# Redesigning a minibinder against a bacterial glutathione S-transferase, swap by swap

The target was a glutathione S-transferase family protein from Burkholderiales, and the sequence used may be one domain of it. Enzymes of this family typically attach glutathione to other molecules.

Target sequence: AIEMWLGETYGVKSGLWPAEGTPERLQAMAWSTWSYVTYGAQLVRLQAARDLGTPDDAHGTAAHKGMDELLSLLDARLAAQPWMLGQSYSLVDLIVASVIGYSAYIGAPVASHPTTLAWLQKVQARPAMQIDA

The binder was a 93-residue helical minibinder.

Starting design: HRRRRREEEEGSLEALIPIFVNAFEETFSESSPPARPIIRRARRLARRFARRSGDESSVRRLYRRMKRLVKDNPFFPIHFIIFFLILFEIFEN

Backbone model:
Amino acid sequence: AIEMWLGETYGVKSGLWPAEGTPERLQAMAWSTWSYVTYGAQLVRLQAARDLGTPDDAHGTAAHKGMDELLSLLDARLAAQPWMLGQSYSLVDLIVASVIGYSAYIGAPVASHPTTLAWLQKVQARPAMQIDA
Amino acid sequence: HRRRRREEEEGSLEALIPIFVNAFEETFSESSPPARPIIRRARRLARRFARRSGDESSVRRLYRRMKRLVKDNPFFPIHFIIFFLILFEIFEN
């Protein structure tokens, strides 16, 4: 919501968000939502299992498997194009990578998906992601 | 009219940044030290826009509505992080 508003309001003129009325705008909204809702549902399950101290219980195992399947979908997209919306970096890469990166920190199988991992590392290397810069 | 819309958008952002910084600090008051560099960097960015918002109350209402919509979402803290990272991407390069 707020992230998409920032993209629509300030990101179009800087080339980081697709212009209104383009097919890419629909993809930007869809993938941002996918990261928060579809992928995020599995992330929430894994986080809850970790908070109980049982990350390998049935819920944690199911969440891990679910994220593995969703990461394969992401892997396929990033094998076909270097960035989430195509040939150019956008705020969608930032948004999705932030969620994926946090999930890796809590145990999601990101390292088993080398295309996704390489992309994540590229996004994290950008100056905006260098927190101590 | 395009110039005027741009100036209004910049004024809204200037009002929004301090509100989000305060909310981030309240949300992460018990959080680890890594949150402080983000806030410090966000405040430096806000000083570049050293102008008052013309409609601060409307911005606060929008923020409260959004906070309410994501309150039960375990991603609520990450939304603040992503918000600032987007600002860094757009305005620091």

In the starting model, helix 5 of the binder supplied most of the interface. Its Ile82, Phe83, Ile86 and Phe88 lay against a largely greasy target surface that included Ile2, Leu6, Leu91 and Ile95. Polar contacts sat among them: binder His79 hydrogen-bonded to target Glu3, and binder Glu89 paired with target Arg126 and hydrogen-bonded to target Tyr89. Phe75, in the loop before helix 5, nestled among target Tyr36, Gly40, Leu43 and Val99. Helix 2 added Leu13 against target Tyr10 and Phe20 against target Ile2, while Arg41 on helix 3 hydrogen-bonded to the target backbone at Pro127 and Gln130.

Every structure and verdict below is a prediction model's reading of the interface; nothing was measured in a laboratory. Each variant was compared with the best design so far.

Variant 1. The swaps were p.Ala23Ile on helix 2, with p.His79Arg and p.Leu85Arg on helix 5. Predicted affinity rose, and this became the best design so far. Arg79 replaced the hydrogen bond to target Glu3 with a salt bridge and stayed against Tyr36. Arg85 kept the old leucine's contacts with target Leu94 and Met129 and added a hydrogen bond to Ser98. Residue 23 touched nothing on the target before or after. The added charge and polarity probably helped, though the three swaps were not separated.

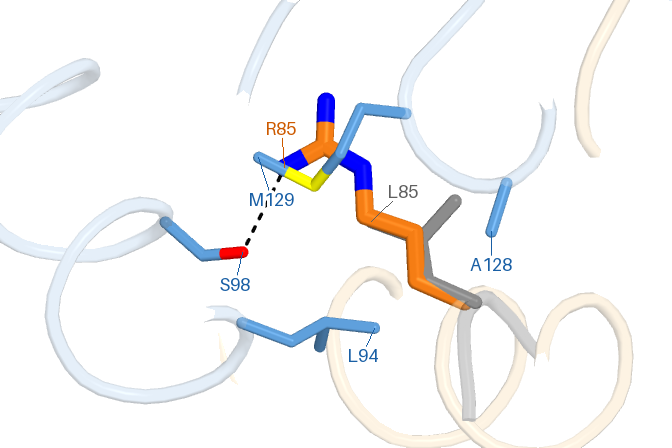
Close-up of p.Leu85Arg, with the old side chain gray, the new one orange, and target residues Leu94, Ser98, Ala128 and Met129 blue. Throughout, dashed lines are the polar contacts of just the one model drawn; a bond that most other predictions lack is treated as absent in the text.

Variant 2. Here p.Leu16Ile on helix 2 was paired with p.Pro37Met on helix 3. It ranked level in silico, so the best design so far stood. Ile16 rested on target Trp5 just as Leu16 had, one greasy side chain standing in for another. Pro37 had leaned on target Ile131; Met37 only grazed Asp132 and Ala133. Neighboring Ile38 picked up Ile131, which may have offset that loss.

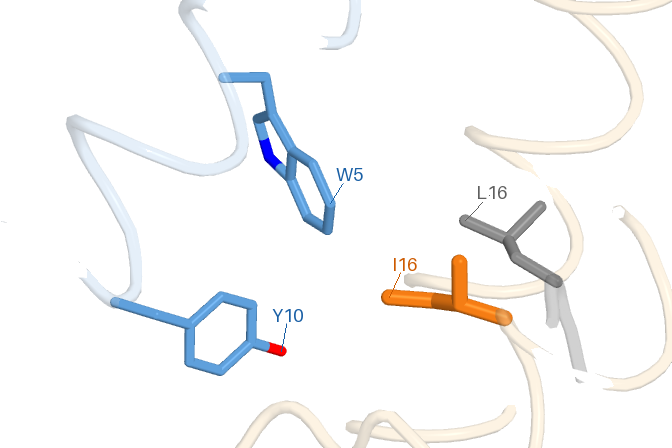
Close-up of p.Leu16Ile near target residues Trp5 and Tyr10.

Variant 3. Two helix 5 swaps were made, p.Arg79Met and p.Ile90Val. Predicted affinity was essentially unchanged, and the variant was set aside. Met79 has no charge, so the salt bridge to target Glu3 disappeared, leaving only a glancing contact. Val90 still met target Tyr10 and also reached Leu91. That extra greasy contact may have balanced the lost charge pair, but the model cannot say so directly.

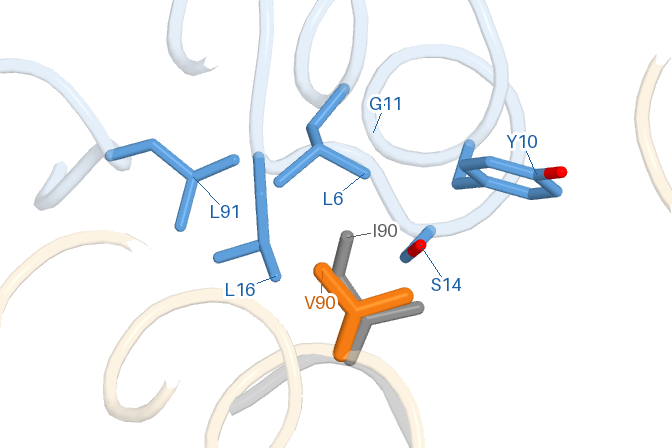
Close-up of p.Ile90Val near target residues Leu6, Tyr10, Gly11, Ser14, Leu16 and Leu91.

Variant 4. Helix 5 took three swaps at once: p.Ile86Ser, p.Phe88Val and p.Glu89Tyr. This variant ranked far worse and was dropped. Before the change, Ile86 filled a greasy patch of target Leu6, Leu91 and Ile95 beside Glu3, Phe88 covered Ala128, and Glu89 held Arg126 and Tyr89. The model could not place the new side chains with confidence, so their contacts are unknown. Losing greasy bulk and a negative charge together is a plausible cause.

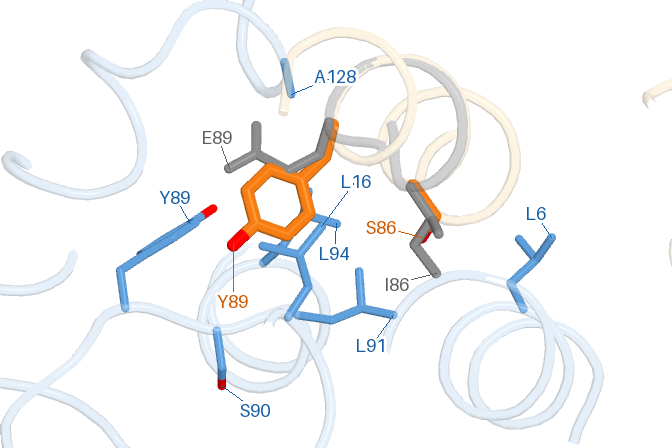
Close-up of p.Ile86Ser and p.Glu89Tyr near target residues Leu6, Leu16, Tyr89, Ser90, Leu91, Leu94 and Ala128.

Variant 5. The swaps p.Gly11Ile, p.Asn73Asp and p.Asn93Ser all fell in binder loops. The variant outperformed the best design so far in silico and replaced it. None of the three positions held a target residue, either before or after, and no other contact changed. The contacts therefore do not explain the gain.

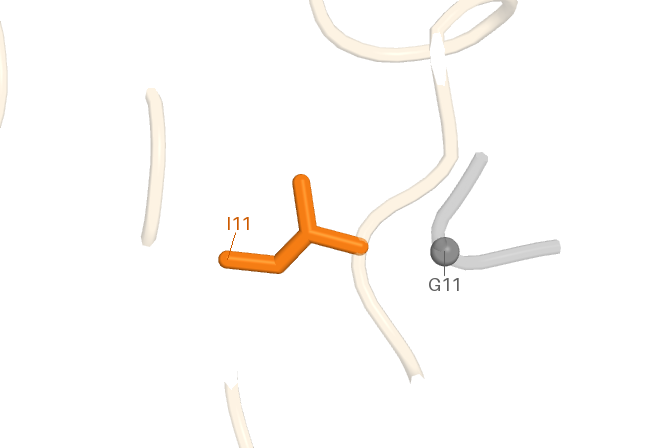
Close-up of p.Gly11Ile, where no target residue is close enough to be drawn.

Variant 6. Two more loop positions changed, through p.Ala50Pro and p.Phe75Leu. The pair was expected to enhance affinity and was carried forward. Leu75 gave up the phenylalanine's contacts with target Tyr36 and Val99, kept Gly40 and Leu43, and gained Val44. Elsewhere, Ile11 now met target Trp5, while Glu89 lost its hydrogen bond to target Tyr89. Residue 50 touched no target residue. A smaller side chain that is still greasy may suit this pocket better, although Pro50 could have contributed.

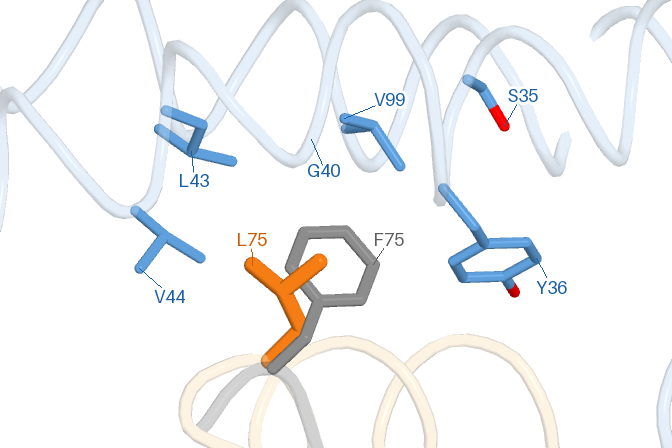
Close-up of p.Phe75Leu near target residues Ser35, Tyr36, Gly40, Leu43, Val44 and Val99.

Variant 7. This one combined p.Leu16Ala on helix 2 with p.Ile82Thr on helix 5. Predicted affinity fell, and the best design so far was kept. Ala16 was too short to hold target Trp5. Thr82 gained a hydrogen bond to target Tyr36 and stayed on Ile95, but lost its packing against Glu3 and Ser98. Even new hydrogen bonds from Arg44 and Glu89 did not make up the difference, perhaps because both swaps removed greasy surface.

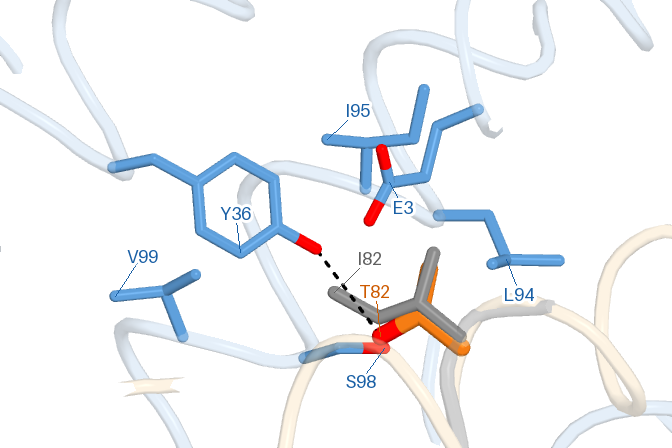
Close-up of p.Ile82Thr near target residues Glu3, Tyr36, Leu94, Ile95, Ser98 and Val99.

Variant 8. The swaps were p.Pro37Leu on helix 3, p.Pro74Tyr in the loop and p.Ile82Lys on helix 5. The result ranked about even, so nothing was carried forward. Lys82 formed a salt bridge with target Glu3, but Arg79 lost its own to the same residue. Tyr74 kept Val44 and added Gln47, Ala48 and a hydrogen bond to Asp51, while Leu37 moved from Ile131 to Ala133. One charge pair replacing another may be why so many new contacts brought no net gain.

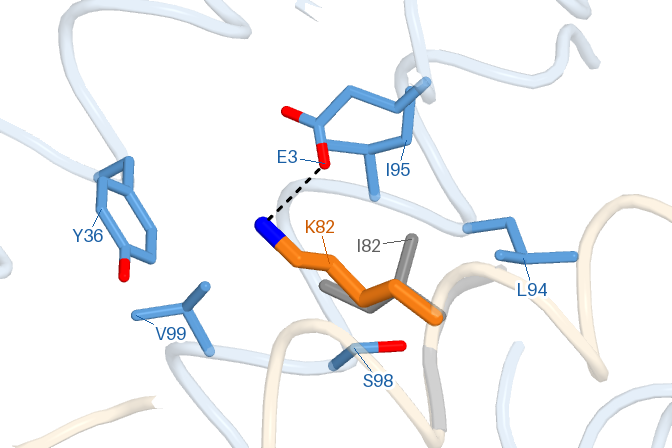
Close-up of p.Ile82Lys near target residues Glu3, Tyr36, Leu94, Ile95, Ser98 and Val99.

Variant 9. Helix 3 took p.Pro34Ala and helix 5 took p.Ile78Leu. No real change in affinity was predicted, and the earlier design stayed in place. Ala34 brushed target Ile131, where Pro34 had touched nothing. Leu78 exchanged Tyr102 for Ser98 and Val99. Leucine and isoleucine are similar in size and greasiness, which fits the flat result.

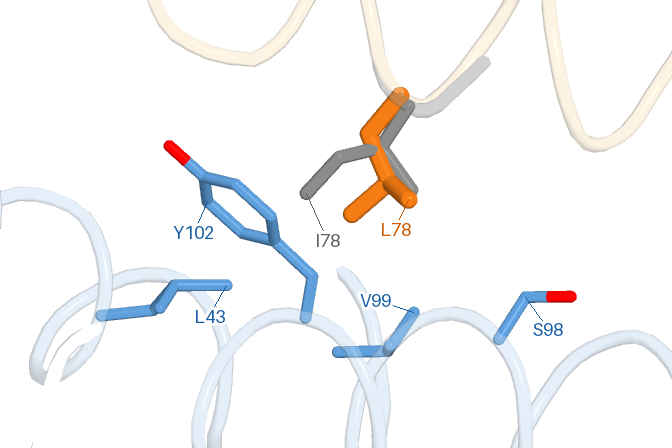
Close-up of p.Ile78Leu near target residues Leu43, Ser98, Val99 and Tyr102.

Variant 10. On helix 2 came p.Leu13Arg, and on helix 3 p.Arg41His. The variant was expected to reduce affinity by a wide margin and was discarded. Arg13 no longer held target Tyr10. His41 rested on Ile131 but lost the hydrogen bonds Arg41 had made to the target backbone at Pro127 and Gln130. Arg85 gained several contacts, yet Ile11 let go of Trp5. Placing a charge where a greasy residue had met Tyr10 is a likely part of the problem.

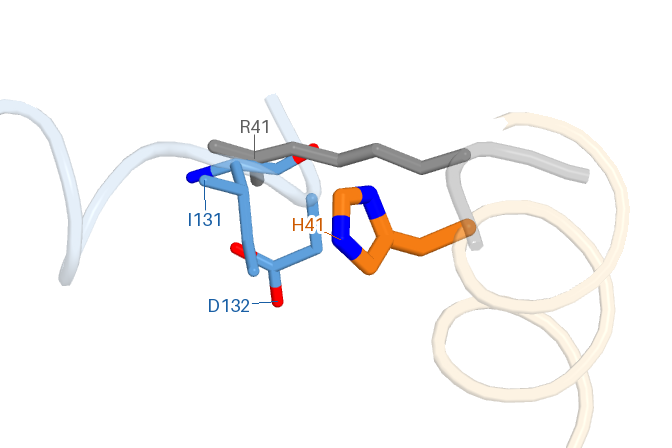
Close-up of p.Arg41His near target residues Ile131 and Asp132, with the old binder laid onto the new pose.

Variant 11. The swaps p.Arg41Lys, p.Leu75Ala and p.Arg79Lys touched helix 3, the loop and helix 5. Together they ranked far worse, and the best design so far remained. Lys41 only skimmed target Gln130, without the former backbone hydrogen bonds. Ala75 lost Gly40, Leu43 and Val44 entirely. Lys79 stayed on Tyr36 but dropped its salt bridge with Glu3, despite keeping a positive charge. Alanine's small size probably left the loop pocket poorly filled, though no single swap can be blamed.

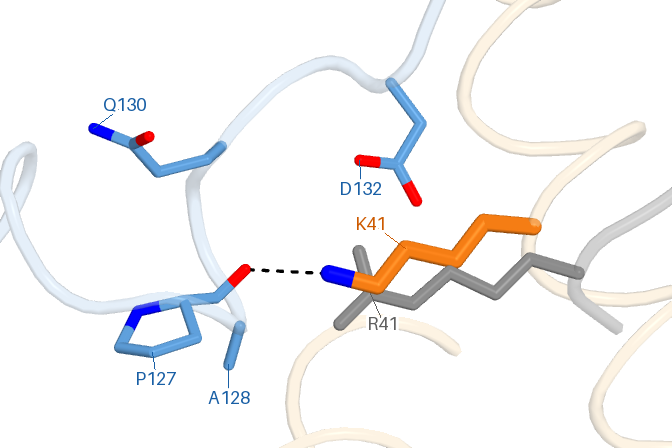
Close-up of p.Arg41Lys near target residues Pro127, Ala128, Gln130 and Asp132.

Variant 12. Next came p.Leu13Gln on helix 2 and p.Arg79Tyr on helix 5. This pair underperformed in silico and was not kept. Gln13 made only faint contact with target Trp5, Thr9 and Tyr10. Tyr79 still lay on Tyr36 but, being uncharged, could not pair with Glu3. Ile38 and Glu89 each gained a contact, while Ile11 lost Trp5. A polar side chain at 13 seems a poor match for the aromatic surface there.

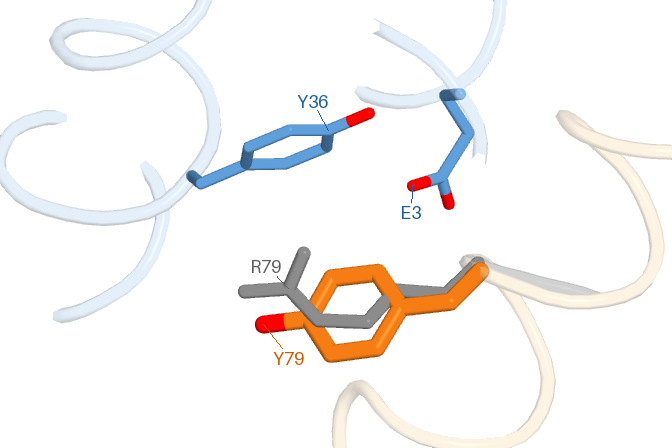
Close-up of p.Arg79Tyr near target residues Glu3 and Tyr36.

Variant 13. Three swaps, p.Ile11Met in the loop with p.Leu13Phe and p.Phe20Asp on helix 2, were made together. Predicted affinity dropped sharply, and the variant was rejected. The whole binder shifted, and none of the three new residues held the target: Trp5, Tyr10 and Ile2 lost their respective partners. Arg85 found a salt bridge with Asp132, but Arg41 lost its backbone hydrogen bond at Pro127. A charged aspartate facing greasy Ile2 is a plausible contributor.

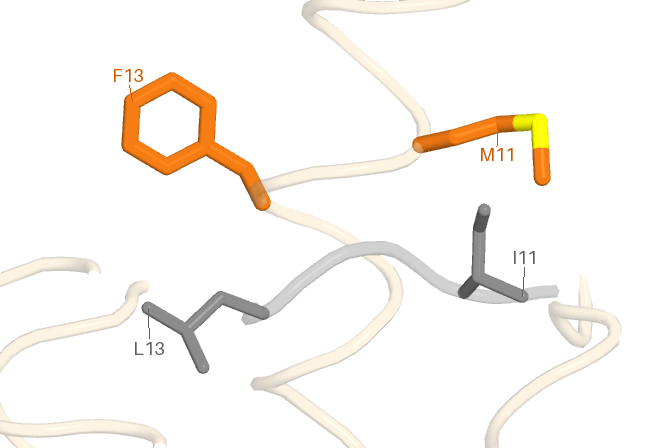
Close-up of p.Ile11Met and p.Leu13Phe, with the old binder laid onto the new pose and no target residue close enough to be drawn.

Variant 14. Two large aromatics entered helix 5 through p.Ile78Tyr and p.Glu89Trp. The outcome was a much worse ranking, so the best design so far held. Tyr78 kept target Tyr102 and added Leu43 and Val99. Trp89 still covered the old neighbors, including Arg126, but without a negative charge it had no salt bridge. The binder also shifted, costing Arg41 its hydrogen bond at Pro127 and Ile11 its place on Trp5. Extra packing evidently did not compensate for these losses.

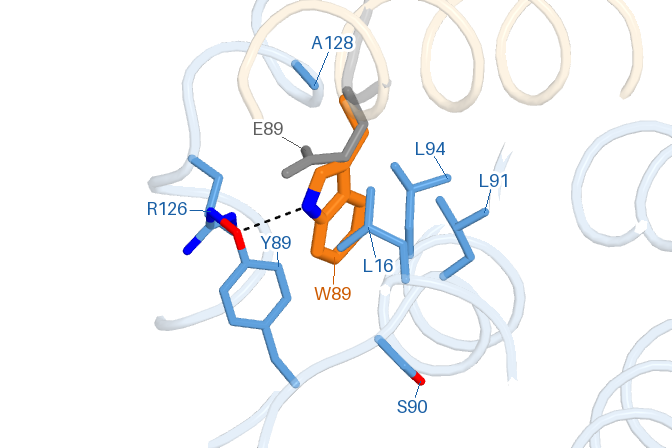
Close-up of p.Glu89Trp near target residues Leu16, Tyr89, Ser90, Leu91, Leu94, Arg126 and Ala128.

Variant 15. The loop took p.Ile11Trp, and helix 2 took p.Leu13Trp and p.Leu16Val. The variant ranked worse and went no further. Trp13 kept target Tyr10 and added Trp5 and Leu6, but Trp11 and Val16 both lost Trp5. Bulky tryptophans may crowd this region, though the shorter Val16 could also have mattered.

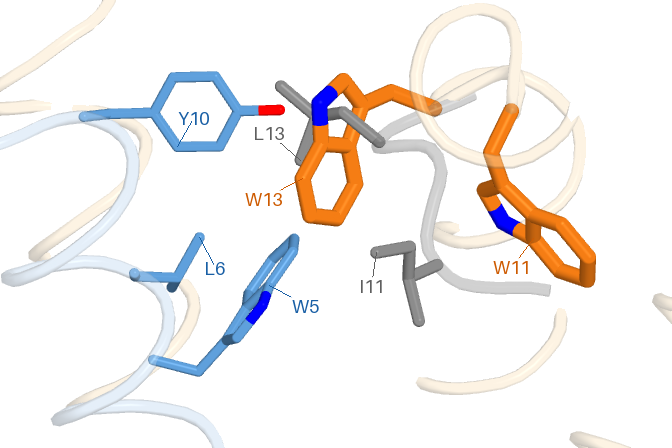
Close-up of p.Ile11Trp and p.Leu13Trp near target residues Trp5, Leu6 and Tyr10, with the old binder laid onto the new pose.

Variant 16. Two conservative swaps followed, p.Val21Ile on helix 2 and p.Ile90Leu on helix 5. Predicted affinity rose, making this the best design so far. Leu90 lay on target Tyr10 exactly as Ile90 had, and residue 21 touched no target residue before or after. The only other change was that Ile82 let go of Glu3. The contacts do not account for the gain.

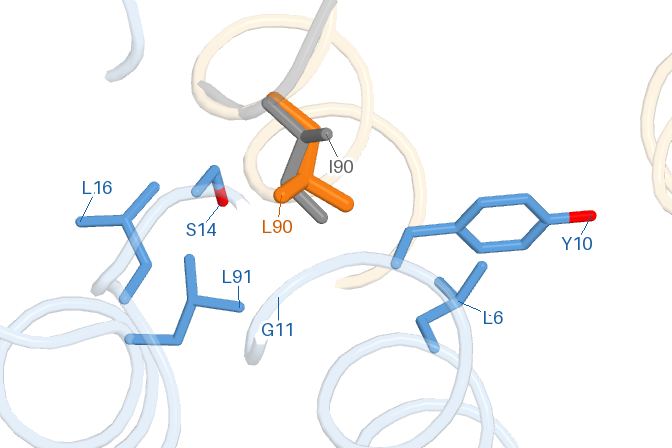
Close-up of p.Ile90Leu near target residues Leu6, Tyr10, Gly11, Ser14, Leu16 and Leu91.

Variant 17. Helix 5 was changed at three positions: p.Ile78Leu, p.Phe83Ile and p.Phe84Leu. The trio fared far worse in silico and was left behind. Leu78 kept target Tyr102 and swapped Ser98 for Val99. Ile83 stayed on Ile2 but traded greasy Leu6 for Glu3, and Leu84 just reached Ile131. Arg41 also lost its hydrogen bond at Pro127. The loss of two aromatic side chains may have hurt most, since p.Ile78Leu had been part of a level result earlier.

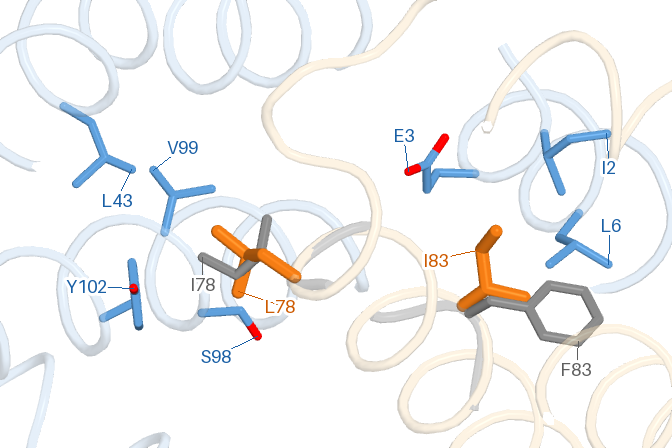
Close-up of p.Ile78Leu and p.Phe83Ile near target residues Ile2, Glu3, Leu6, Leu43, Ser98, Val99 and Tyr102.

Variant 18. The swaps were p.Phe20His on helix 2, with p.Glu89Tyr and p.Leu90Tyr on helix 5. A large fall in affinity was predicted, and the variant was not adopted. His20 barely met target Ile2. Tyr89 lost the salt bridge with Arg126, the hydrogen bond to target Tyr89, and the packing on Leu91 and Leu94. Tyr90 kept Tyr10 and gained Gly11, Leu16 and a backbone hydrogen bond. Losing the negative charge at 89 probably outweighed those additions.

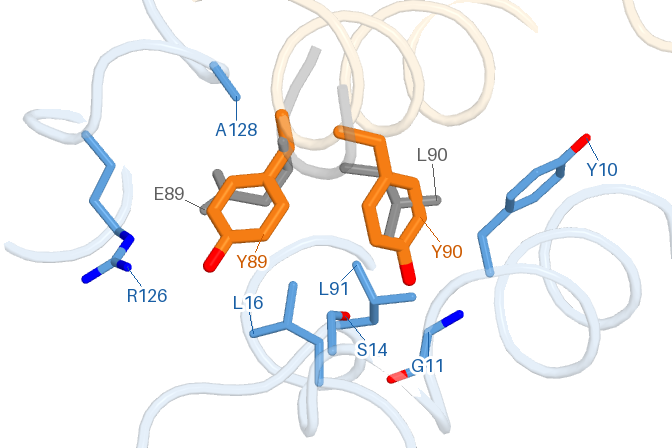
Close-up of p.Glu89Tyr and p.Leu90Tyr near target residues Tyr10, Gly11, Ser14, Leu16, Leu91, Arg126 and Ala128.

The overall best was therefore the design from variant 16, which combined the swaps of variants 1, 5, 6 and 16. It was predicted to bind far better than the starting design, with a confidently modelled interface.

Final design: HRRRRREEEEISLEALIPIFINIFEETFSESSPPARPIIRRARRLARRFPRRSGDESSVRRLYRRMKRLVKDDPLFPIRFIIFFRILFELFES

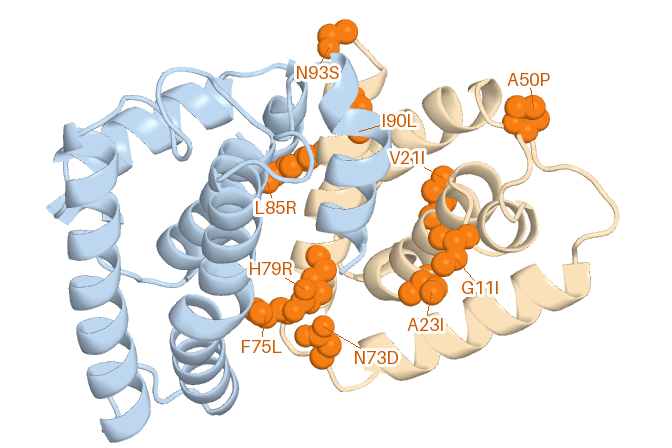
The whole final complex, with the target pale blue, the binder pale orange, and side chains that differ from the start shown as orange spheres.

What does this target want from a binder? The predictions favor a greasy helix 5 with a few well-placed charges. Glu89 is the clearest case: its negative charge faces target Arg126, and every variant that put an aromatic there ranked far worse, although always alongside other swaps. Arg85 joins greasy contacts to a hydrogen bond with Ser98. Arg79 pairs with Glu3, but that bond looks helpful rather than essential, since a variant with methionine there held level.

Around those charges, the predictions favor keeping Phe83 and Ile86 over the greasy patch formed by Ile2, Leu6, Leu91 and Ile95, and Phe88 on Ala128. Leucine suited position 90, while leucine at 78 gave mixed results in different company. In the loop, position 75 favored a mid-sized greasy residue: leucine was in an improved variant, alanine in a much poorer one.

On helix 2, Leu13 against Tyr10 and Phe20 against Ile2 are best left alone, as every variant that changed either one ranked lower. Position 16 wants a leucine or isoleucine on Trp5. On helix 3, Arg41 appears worth keeping for its hydrogen bonds to the target backbone. What to avoid is polar or charged residues at 13 and 20, oversized aromatics at 11, 13 and 89, and trimming greasy side chains that already fill a pocket. Most swaps were tested in groups, so these lessons are leads to test one at a time, and some gains came from positions whose contacts explain nothing.